Target sequence: MVDFTLYPSPPVFLRTPVFLRAQPAWWVAGSLVTVADLSTYANQPILFRGRNFKLTADTLYLRDVETLSEEAMQRALGQILKARINAMLPMLNDRFEAEPARISIKRMKTRWGSCRPDRRTLSINLHLVHLADELLEYVLVHEYAHFFARGHGRDFYQLMDQHCPDWKQRRKLLNAAVKG

Starting binder sequence: SFADMKFEEVEKVIKKFNGDYEDAIELVEQIIKQAKEFGSKEAKKLIKKLEKLRKELKEKLKKQKQ

This is the structural model for those sequences.
């Protein structure tokens, strides 16, 4: 494990719903979206979809909302995060001229991500699903850079400057989202 | 800032209510409550912005009922 950077988890209020007109709403990708049953989906533009969900600009459509368990909701959030990561991979792989052999999504208590460069394996914190694309991208670029730089020395920050020029601003925003 | 980004998202949601100020006030009050539980410096900034918005929404609601 090359990456030893500590990232605290997002605060509870980002990871739990609010209620709007008796419907739950969640922070997903930096936006507040309501949850609706997939059977009510009509023809709104879809940002991301999977077998059991459709995410639009303002609504997350899920199966069997009336009986949706907390575990099923967490599984859906993981599927959404995976879809968002997969959408970013072609650009990241092209820019770094490298690709991970495996990306795992995990609940992590002390970090946003980690990299095993010898196996080209990335681990990404499930709680990034609640945060905007700019913050997710920053974490991915950070872990991709560890394919080429073991620590956080000059070579690492040169990669960050090259591939994510505003990384300092994104780091500040990410820290603000999780620190009291 | 974090506070600015979250406030902007709340404003986007409220615009979709298109004059349903009661629903907008309810949303704002829930987010204020959650932000108070977090207690960070950025959460306090967000609360100040949301309290101002809540006041404006309450005035608009009062005028709408006249």
């Amino acid at each position: 494990m090359v990456d030893f950077t500590l990232y605290p988890s997002p605060p509870v209020f980002l990871r739990t719903p609010v209620f709007l007109r008796a419907q739950p709403a969640w922070w997903v990708a930096g936006s507040l979206v309501t949850v609706a049953d997939l059977s009510t989906y009509a023809n709104q533009p879809i940002l991301f979809r999977g077998r059991n969900f459709k995410l639009t600009a303002d609504t997350l459509y899920l199966r069997d909302v009336e009986t949706l368990s907390e575990e099923a909701m967490q599984r859906a959030l993981g599927q959404i995060l995976k879809a968002r990561i997969n959408a970013m991979l072609p650009m990241l792989n092209d820019r770094f001229e490298a690709e991970p052999a495996r990306i795992s999504i995990k609940r992590m208590k002390t970090r946003w991500g980690s990299c095993r460069p010898d196996r080209r394996t990335l681990s990404i914190n499930l709680h990034l699903v609640h945060l905007a694309d700019e913050l997710l991208e920053y974490v991915l670029v950070h872990e991709y850079a560890h394919f080429f730089a073991r620590g956080h020395g000059r070579d690492f920050y040169q990669l960050m400057d090259q591939h994510c020029p505003d990384w300092k601003q994104r780091r500040k925003l990410l820290n603000a989202a999780v620190k009291g | 800032s974090f506070a600015d980004m979250k406030f902007e998202e709340v404003e986007k949601v409220i615009k979709k209510f298109n004059g349903d100020y009661e629903d907008a006030i309810e949303l704002v009050e829930q987010i204020i409550k959650q932000a108070k539980e977090f207690g960070s410096k950025e959460a306090k900034k967000l609360i100040k912005k949301l309290e101002k918005l809540r006041k404006e929404l309450k005035e608009k609601l009062k005028k709408q009922k006249q």

The target is a YgjP-like metallopeptidase domain-containing protein from Gleimia. Its site combines hydrophobic residues on strands (Val18, Leu20, Trp27, Leu32) and helices (Phe13, Leu173, Ala176, Ala177) with the charged loop residues Arg21 and Asp58. The starting design, a 66-residue minibinder, covers this surface mainly with its first two helices.

All structures and effects on binding described here are computational estimates, and none has been tested by experiment. Each variant is made from the running best, initially the starting design, and its mutations are carried forward only if it ranks higher.

## Variant 1: positions 1 and 2

Mutating Ser1 to Ala and Phe2 to Leu lowers predicted affinity. Binder Phe2 lies against target Phe13, Ala176 and Ala177, whereas Ser1 only grazes target Leu173. The variant cannot be placed reliably on the target, but the smaller leucine may cover this patch less well.

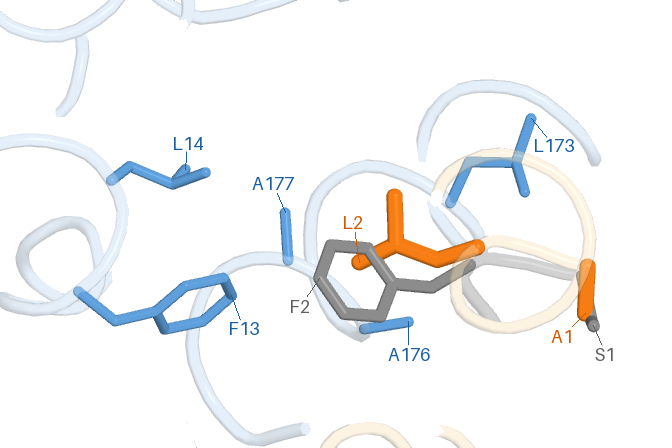
Ser1 to Ala and Phe2 to Leu near target Phe13, Leu173 and Ala176, with old side chains gray, new ones orange and target residues blue. Only one of the repeated predictions is pictured each time, with dashes for its possible hydrogen bonds; some don't hold up in repeat predictions, and the text doesn't count them.

## Variant 2: positions 1, 9, 17 and 26

Ser1 to Asp, Glu9 to Arg, Phe17 to Met and Glu26 to Lys together rank lower. Originally, Glu9 rests on target Trp27 and hydrogen bonds to target Ser31, while Phe17 meets target Leu20. With no dependable model of the new complex, the two charge reversals and the lost ring all remain possible causes.

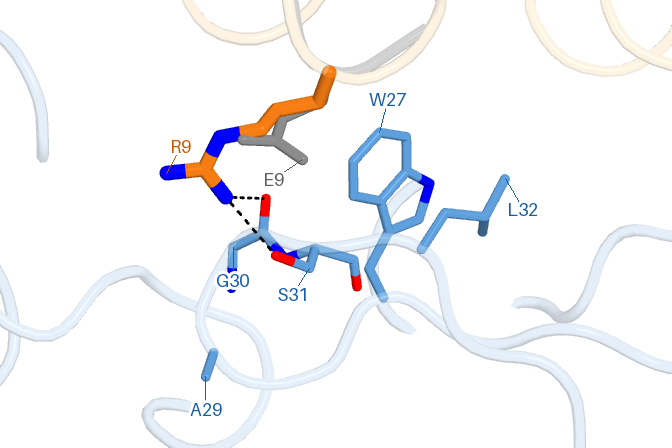
Glu9 to Arg beside target Trp27 and Ser31.

## Variant 3: positions 6, 16, 20 and 40

Combining Lys6 to Glu, Lys16 to Ala, Asp20 to Ala and Ser40 to Thr is predicted to be damaging. Lys6 lies along target Trp27, and Lys16 and Asp20 form salt bridges with target Asp58 and Arg21, respectively. The new arrangement is uncertain, but alanine can sustain neither bridge, which may contribute.

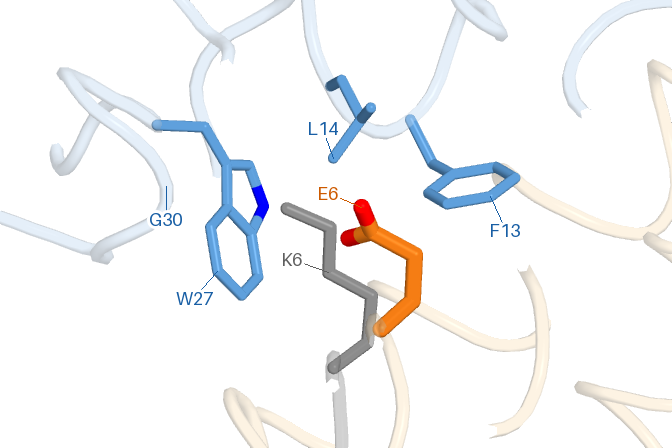
Lys6 to Glu near target Trp27 and Gly30.

## Variant 4: positions 9 and 27

With Glu9 to Asp and Leu27 to Lys, the design comes out far behind in the prediction. No clear binding mode emerges. Aspartate keeps the charge beside target Ser31, whereas lysine brings a charge to a hydrophobic contact with target Leu20, making it the likelier cause.

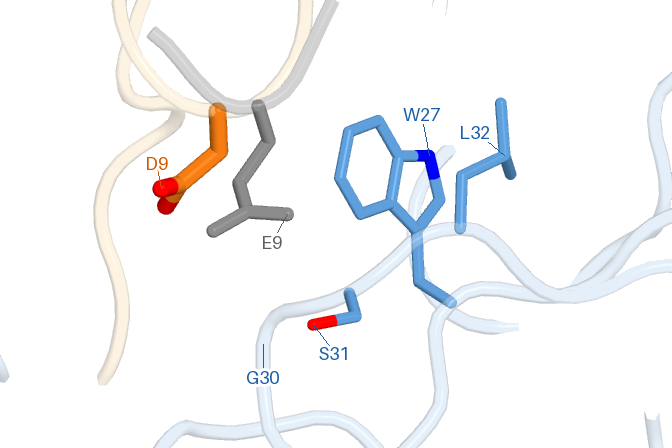
Glu9 to Asp near target Trp27 and Ser31, with the variant overlaid on the earlier pose.

## Variant 5: positions 10 and 26

Val10 to Ala and Glu26 to Phe are expected to reduce affinity sharply. The original residues only brush target Trp27 and Phe19, respectively, and the variant has no reliable placement. These contacts do not explain so large a loss.

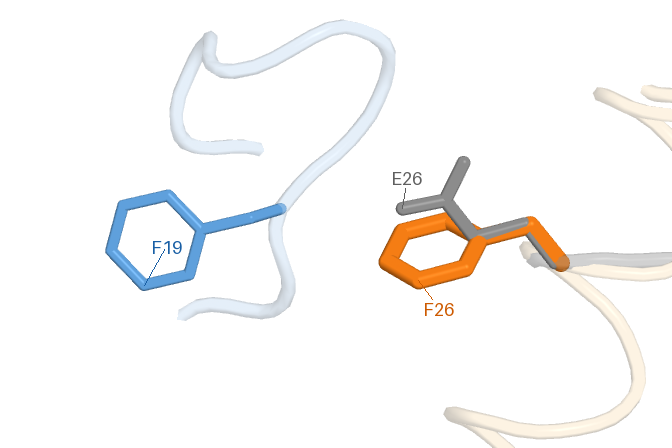
Glu26 to Phe beside target Phe19, with the variant overlaid on the earlier pose.

## Variant 6: positions 9 and 38

Glu9 to Ser and Phe38 to Met come out ahead in the prediction, giving a new running best. Ser9 still touches target Ser31 but gives up the hydrogen bond to it and the contact with target Trp27. Met38 keeps target Pro11 and exchanges target Val178 and Lys179 for Phe13. Binder Lys6 also gains a hydrogen bond to the backbone of target Gly30. Flexible methionine may fit the hydrophobic patch better, although neither mutation is tested alone.

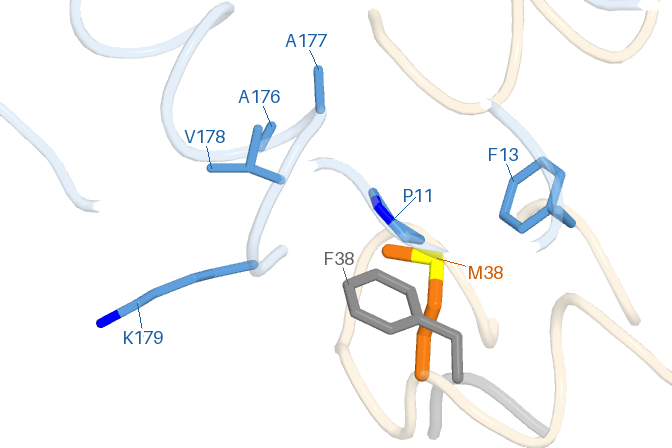
Phe38 to Met among target Pro11, Phe13, Val178 and Lys179.

## Variant 7: positions 31 and 38

Predicted affinity is lower after Ile31 to Leu and Met38 to Arg, so the running best stays. Position 31 touches the target only lightly either way. Arg38 retains target Pro11 and Phe13 and adds hydrogen bonds to the backbone of target Val178 and Lys179, while Lys6 loses its bond to target Gly30. The added bonds may not repay the cost of partly burying a charge.

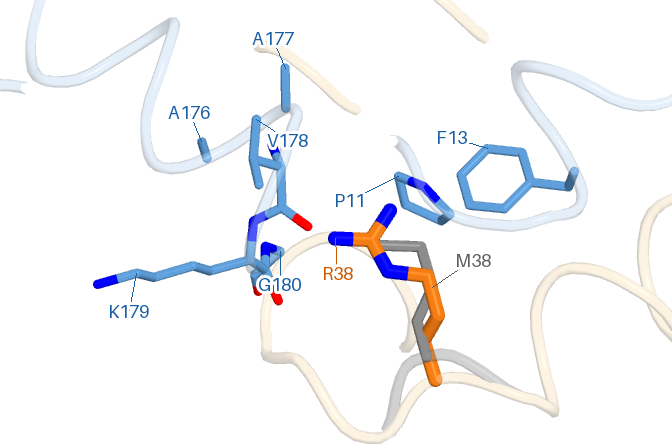
Met38 to Arg near target Pro11, Phe13, Val178 and Lys179.

## Variant 8: positions 4 and 20

Asp4 to Glu and Asp20 to Ser are predicted to be advantageous, and both are carried forward. Neither position holds a steady target contact immediately before or after the change. Elsewhere, Phe2 gains target Ala132 and Leu135, and Val13 gains target Thr34, while hydrogen bonds to the backbone of target Gly30 and Asp58 disappear. The benefit appears indirect, with no clear explanation in the contacts.

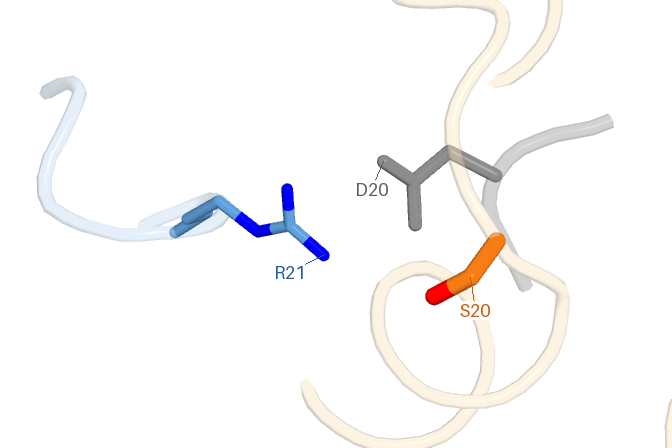
Asp20 to Ser near target Arg21.

## Variant 9: positions 23 and 40

The variant with Asp23 to Leu and Ser40 to Gly ranks lower. Leu23 still lies against target Arg21 but cannot form aspartate's salt bridge, and position 40 loses its contact with target Ala176. The missing charge pair is a plausible cause.

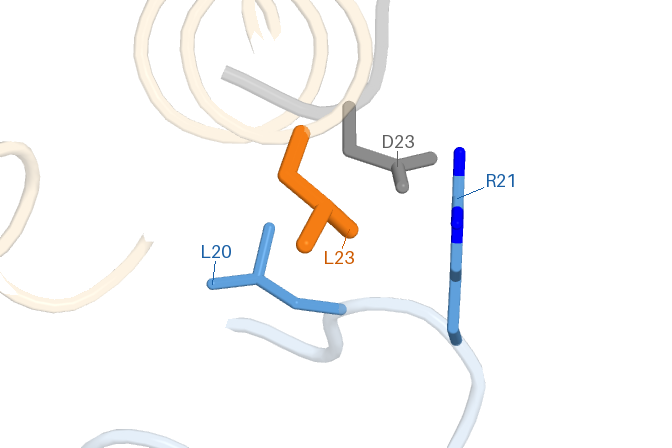
Asp23 to Leu beside target Leu20 and Arg21.

## Variant 10: positions 6, 16, 23 and 30

Lys6 to Leu, Lys16 to Tyr, Asp23 to Lys and Gln30 to Phe give much lower predicted affinity. The complex cannot be modelled with confidence. The mutations remove the side chains that form salt bridges with target Asp58 and Arg21 and a hydrogen bond to the backbone of target Phe19. Lys23 may also repel target Arg21.

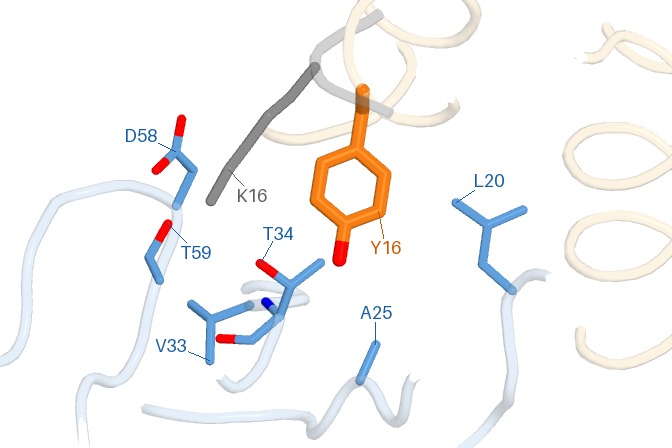
Lys16 to Tyr near target Thr34, Asp58 and Thr59, with the variant overlaid on the earlier pose.

## Variant 11: positions 2 and 34

Changing Phe2 to Arg and Gln34 to Leu is predicted to be very damaging. The binder sits differently, and Arg2 keeps none of phenylalanine's contacts around target Leu135 and Leu173. Leu34 touches target Phe13 and Thr16 but lacks the amide that bonded to the target backbone. Either loss could underlie the shift.

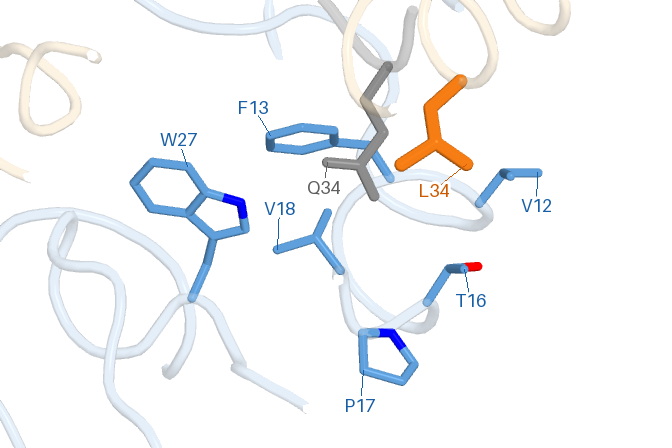
Gln34 to Leu beside target Phe13 and Thr16.

## Variant 12: positions 23 and 40

Asp23 to Gln with Ser40 to Glu ranks far lower. Gln23 loses target Arg21 and merely grazes target Ala22, while position 40 moves from target Ala176 to Gly180. A neutral polar residue seems no substitute for the charge at 23, although Glu40 may add its own penalty.

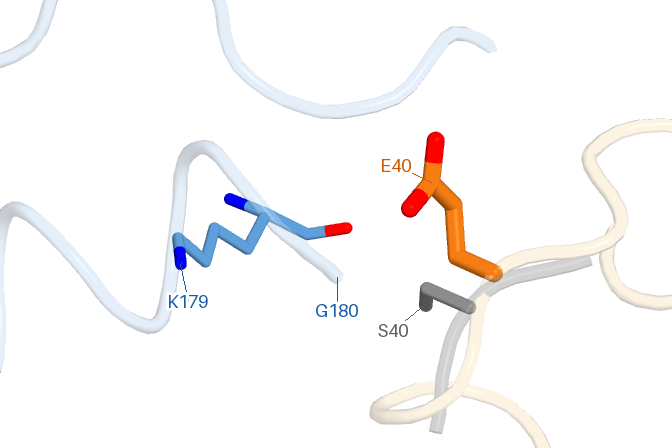
Ser40 to Glu near target Lys179 and Gly180, with the old binder overlaid on the new pose.

## Variant 13: positions 10 and 34

After Val10 to Ala and Gln34 to Ser, predicted affinity is much lower. In the running best, Val10 rests on target Trp27, and Gln34 contacts target Phe13 and hydrogen bonds to its backbone. The shorter replacements probably fall short of these partners, though the variant's position is unresolved.

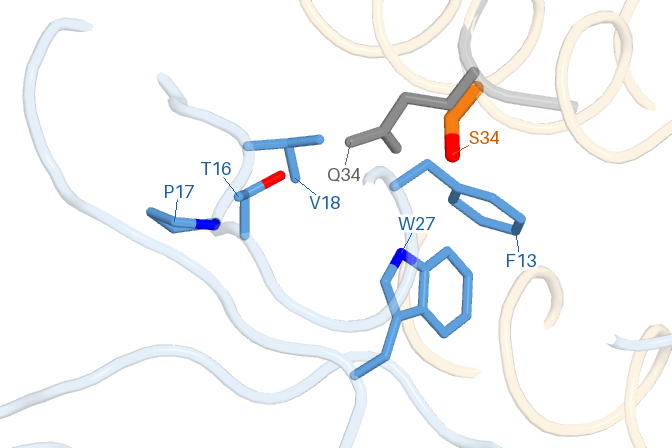
Gln34 to Ser near target Phe13 and Thr16, with the variant overlaid on the earlier pose.

## Variant 14: positions 13, 23, 34 and 40

Val13 to Tyr, Asp23 to Tyr, Gln34 to Tyr and Ser40 to Ile come out far behind in the prediction. No trustworthy complex results. Binder Val13 originally meets target Leu32 and Thr34, but its replacement cannot be judged separately, because the salt-bridging Asp23 and hydrogen-bonding Gln34 are removed too.

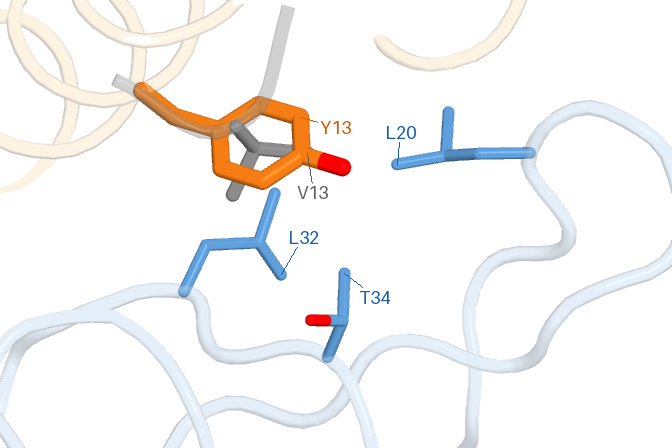
Val13 to Tyr among target Leu20, Leu32 and Thr34.

## Variant 15: positions 2, 6, 16 and 38

Together, Phe2 to Tyr, Lys6 to Pro, Lys16 to Leu and Met38 to Ala are expected to reduce affinity greatly. Tyr2 only skims target Leu173, Leu16 loses the polar bonds to target Thr34, Asp58 and Thr59, and Ala38 retains only target Phe13. Pro6 still meets target Trp27 but may distort the binder's first helix.

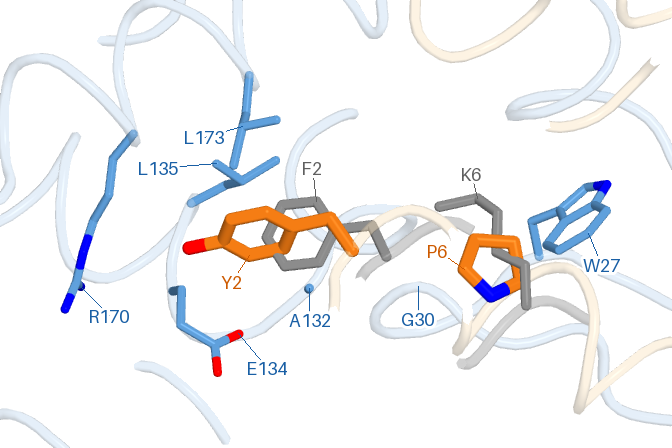
Phe2 to Tyr and Lys6 to Pro near target Trp27, Leu135 and Leu173.

## Variant 16: positions 24 and 34

Pairing Ala24 to Tyr with Gln34 to Leu ranks much lower. Ala24 lightly touches target Leu20, whereas Tyr24 finds no steady partner, and Leu34 again lacks the bond to the target backbone. Binder Phe2 moves to target Pro11 and Lys6 leaves target Trp27, suggesting that the first helix is displaced.

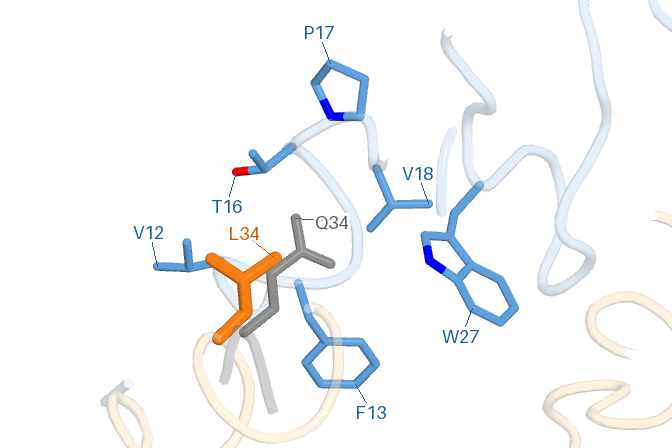
Gln34 to Leu near target Phe13, Thr16 and Pro17.

## Variant 17: positions 2, 6, 30 and 42

Phe2 to Tyr, Lys6 to Thr, Gln30 to Ile and Glu42 to Phe are predicted to be strongly damaging. Positions 6 and 42 keep target Trp27 and Leu173, respectively. However, Tyr2 loses target Ala132 and Leu135, and Ile30 touches target Val18 without bonding to the backbone of target Phe19. Hydrophobic contact alone may not replace that bond.

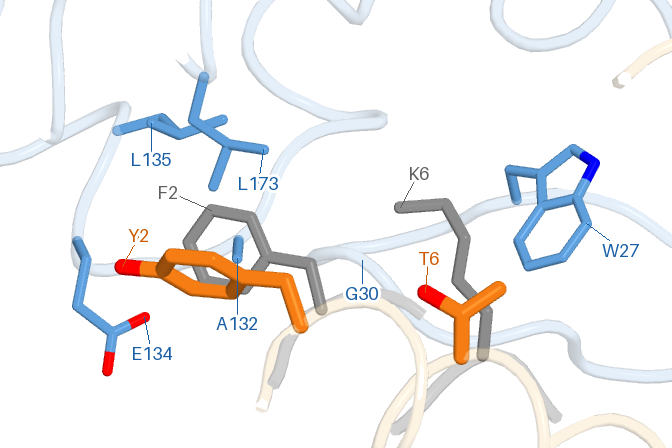
Phe2 to Tyr and Lys6 to Thr near target Trp27, Glu134 and Leu173.

## Variant 18: positions 13, 18, 39 and 40

Val13 to Phe, Asn18 to Gly, Gly39 to Lys and Ser40 to Gly are expected to enhance affinity, and all are kept. Binder Phe13 retains target Leu32 and Thr34 and extends to target Ala25 and Val33. Unlike Asn18, Gly18 makes a backbone hydrogen bond to target Arg21. Lys39 just reaches the target's C-terminus, and Gly40 has no steady contact. Broader strand coverage and a more pliable loop are plausible reasons, but their contributions cannot be separated.

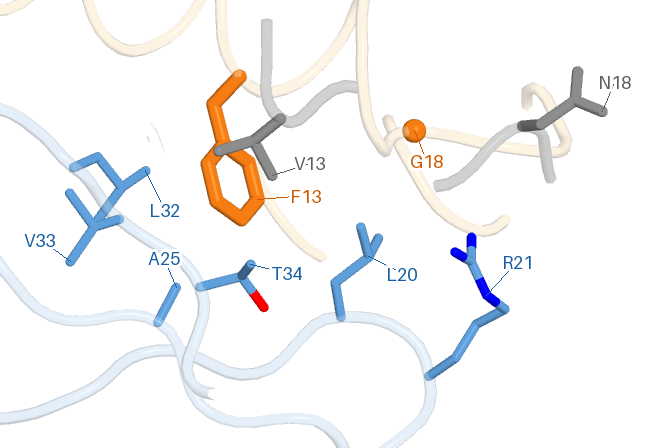
Val13 to Phe and Asn18 to Gly near target Arg21, Ala25, Leu32 and Thr34.

## The final design

Variant 18 is the best overall, with predicted affinity far above that of the start. It carries Asp4 to Glu, Glu9 to Ser, Val13 to Phe, Asn18 to Gly, Asp20 to Ser, Phe38 to Met, Gly39 to Lys and Ser40 to Gly.

Final binder sequence: SFAEMKFESVEKFIKKFGGSYEDAIELVEQIIKQAKEMKGKEAKKLIKKLEKLRKELKEKLKKQKQ

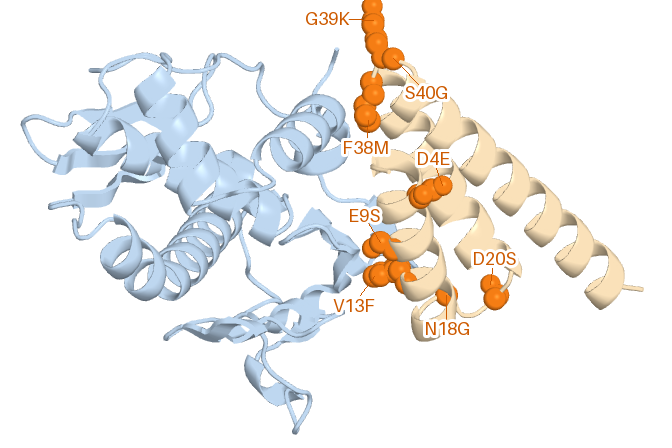
The final complex, with the target pale blue, the binder pale orange and side chains that differ from the start as orange spheres.

The predictions favor hydrophobic coverage held in place by specific polar bonds, although every positional preference is inferred from grouped mutations. On the binder's first helix, they favor Phe2 against the target's helical patch, Lys6, a small Ser9 and Val10 around target Trp27, and phenylalanine at 13 across the strands. Further along, nonpolar Leu27, Ile31 and Met38 cover target Val18, Phe13 and Pro11. The favored polar partners are Lys16 for target Asp58, Asp23 and the Gly18 backbone for target Arg21, and glutamines at 30 and 34 for the target backbone.

Designs rank lower when they remove the charges at 16 or 23, replace either glutamine or Phe2, shorten Val10, or put a positive charge at 27 or 38, so these are the changes the predictions suggest avoiding.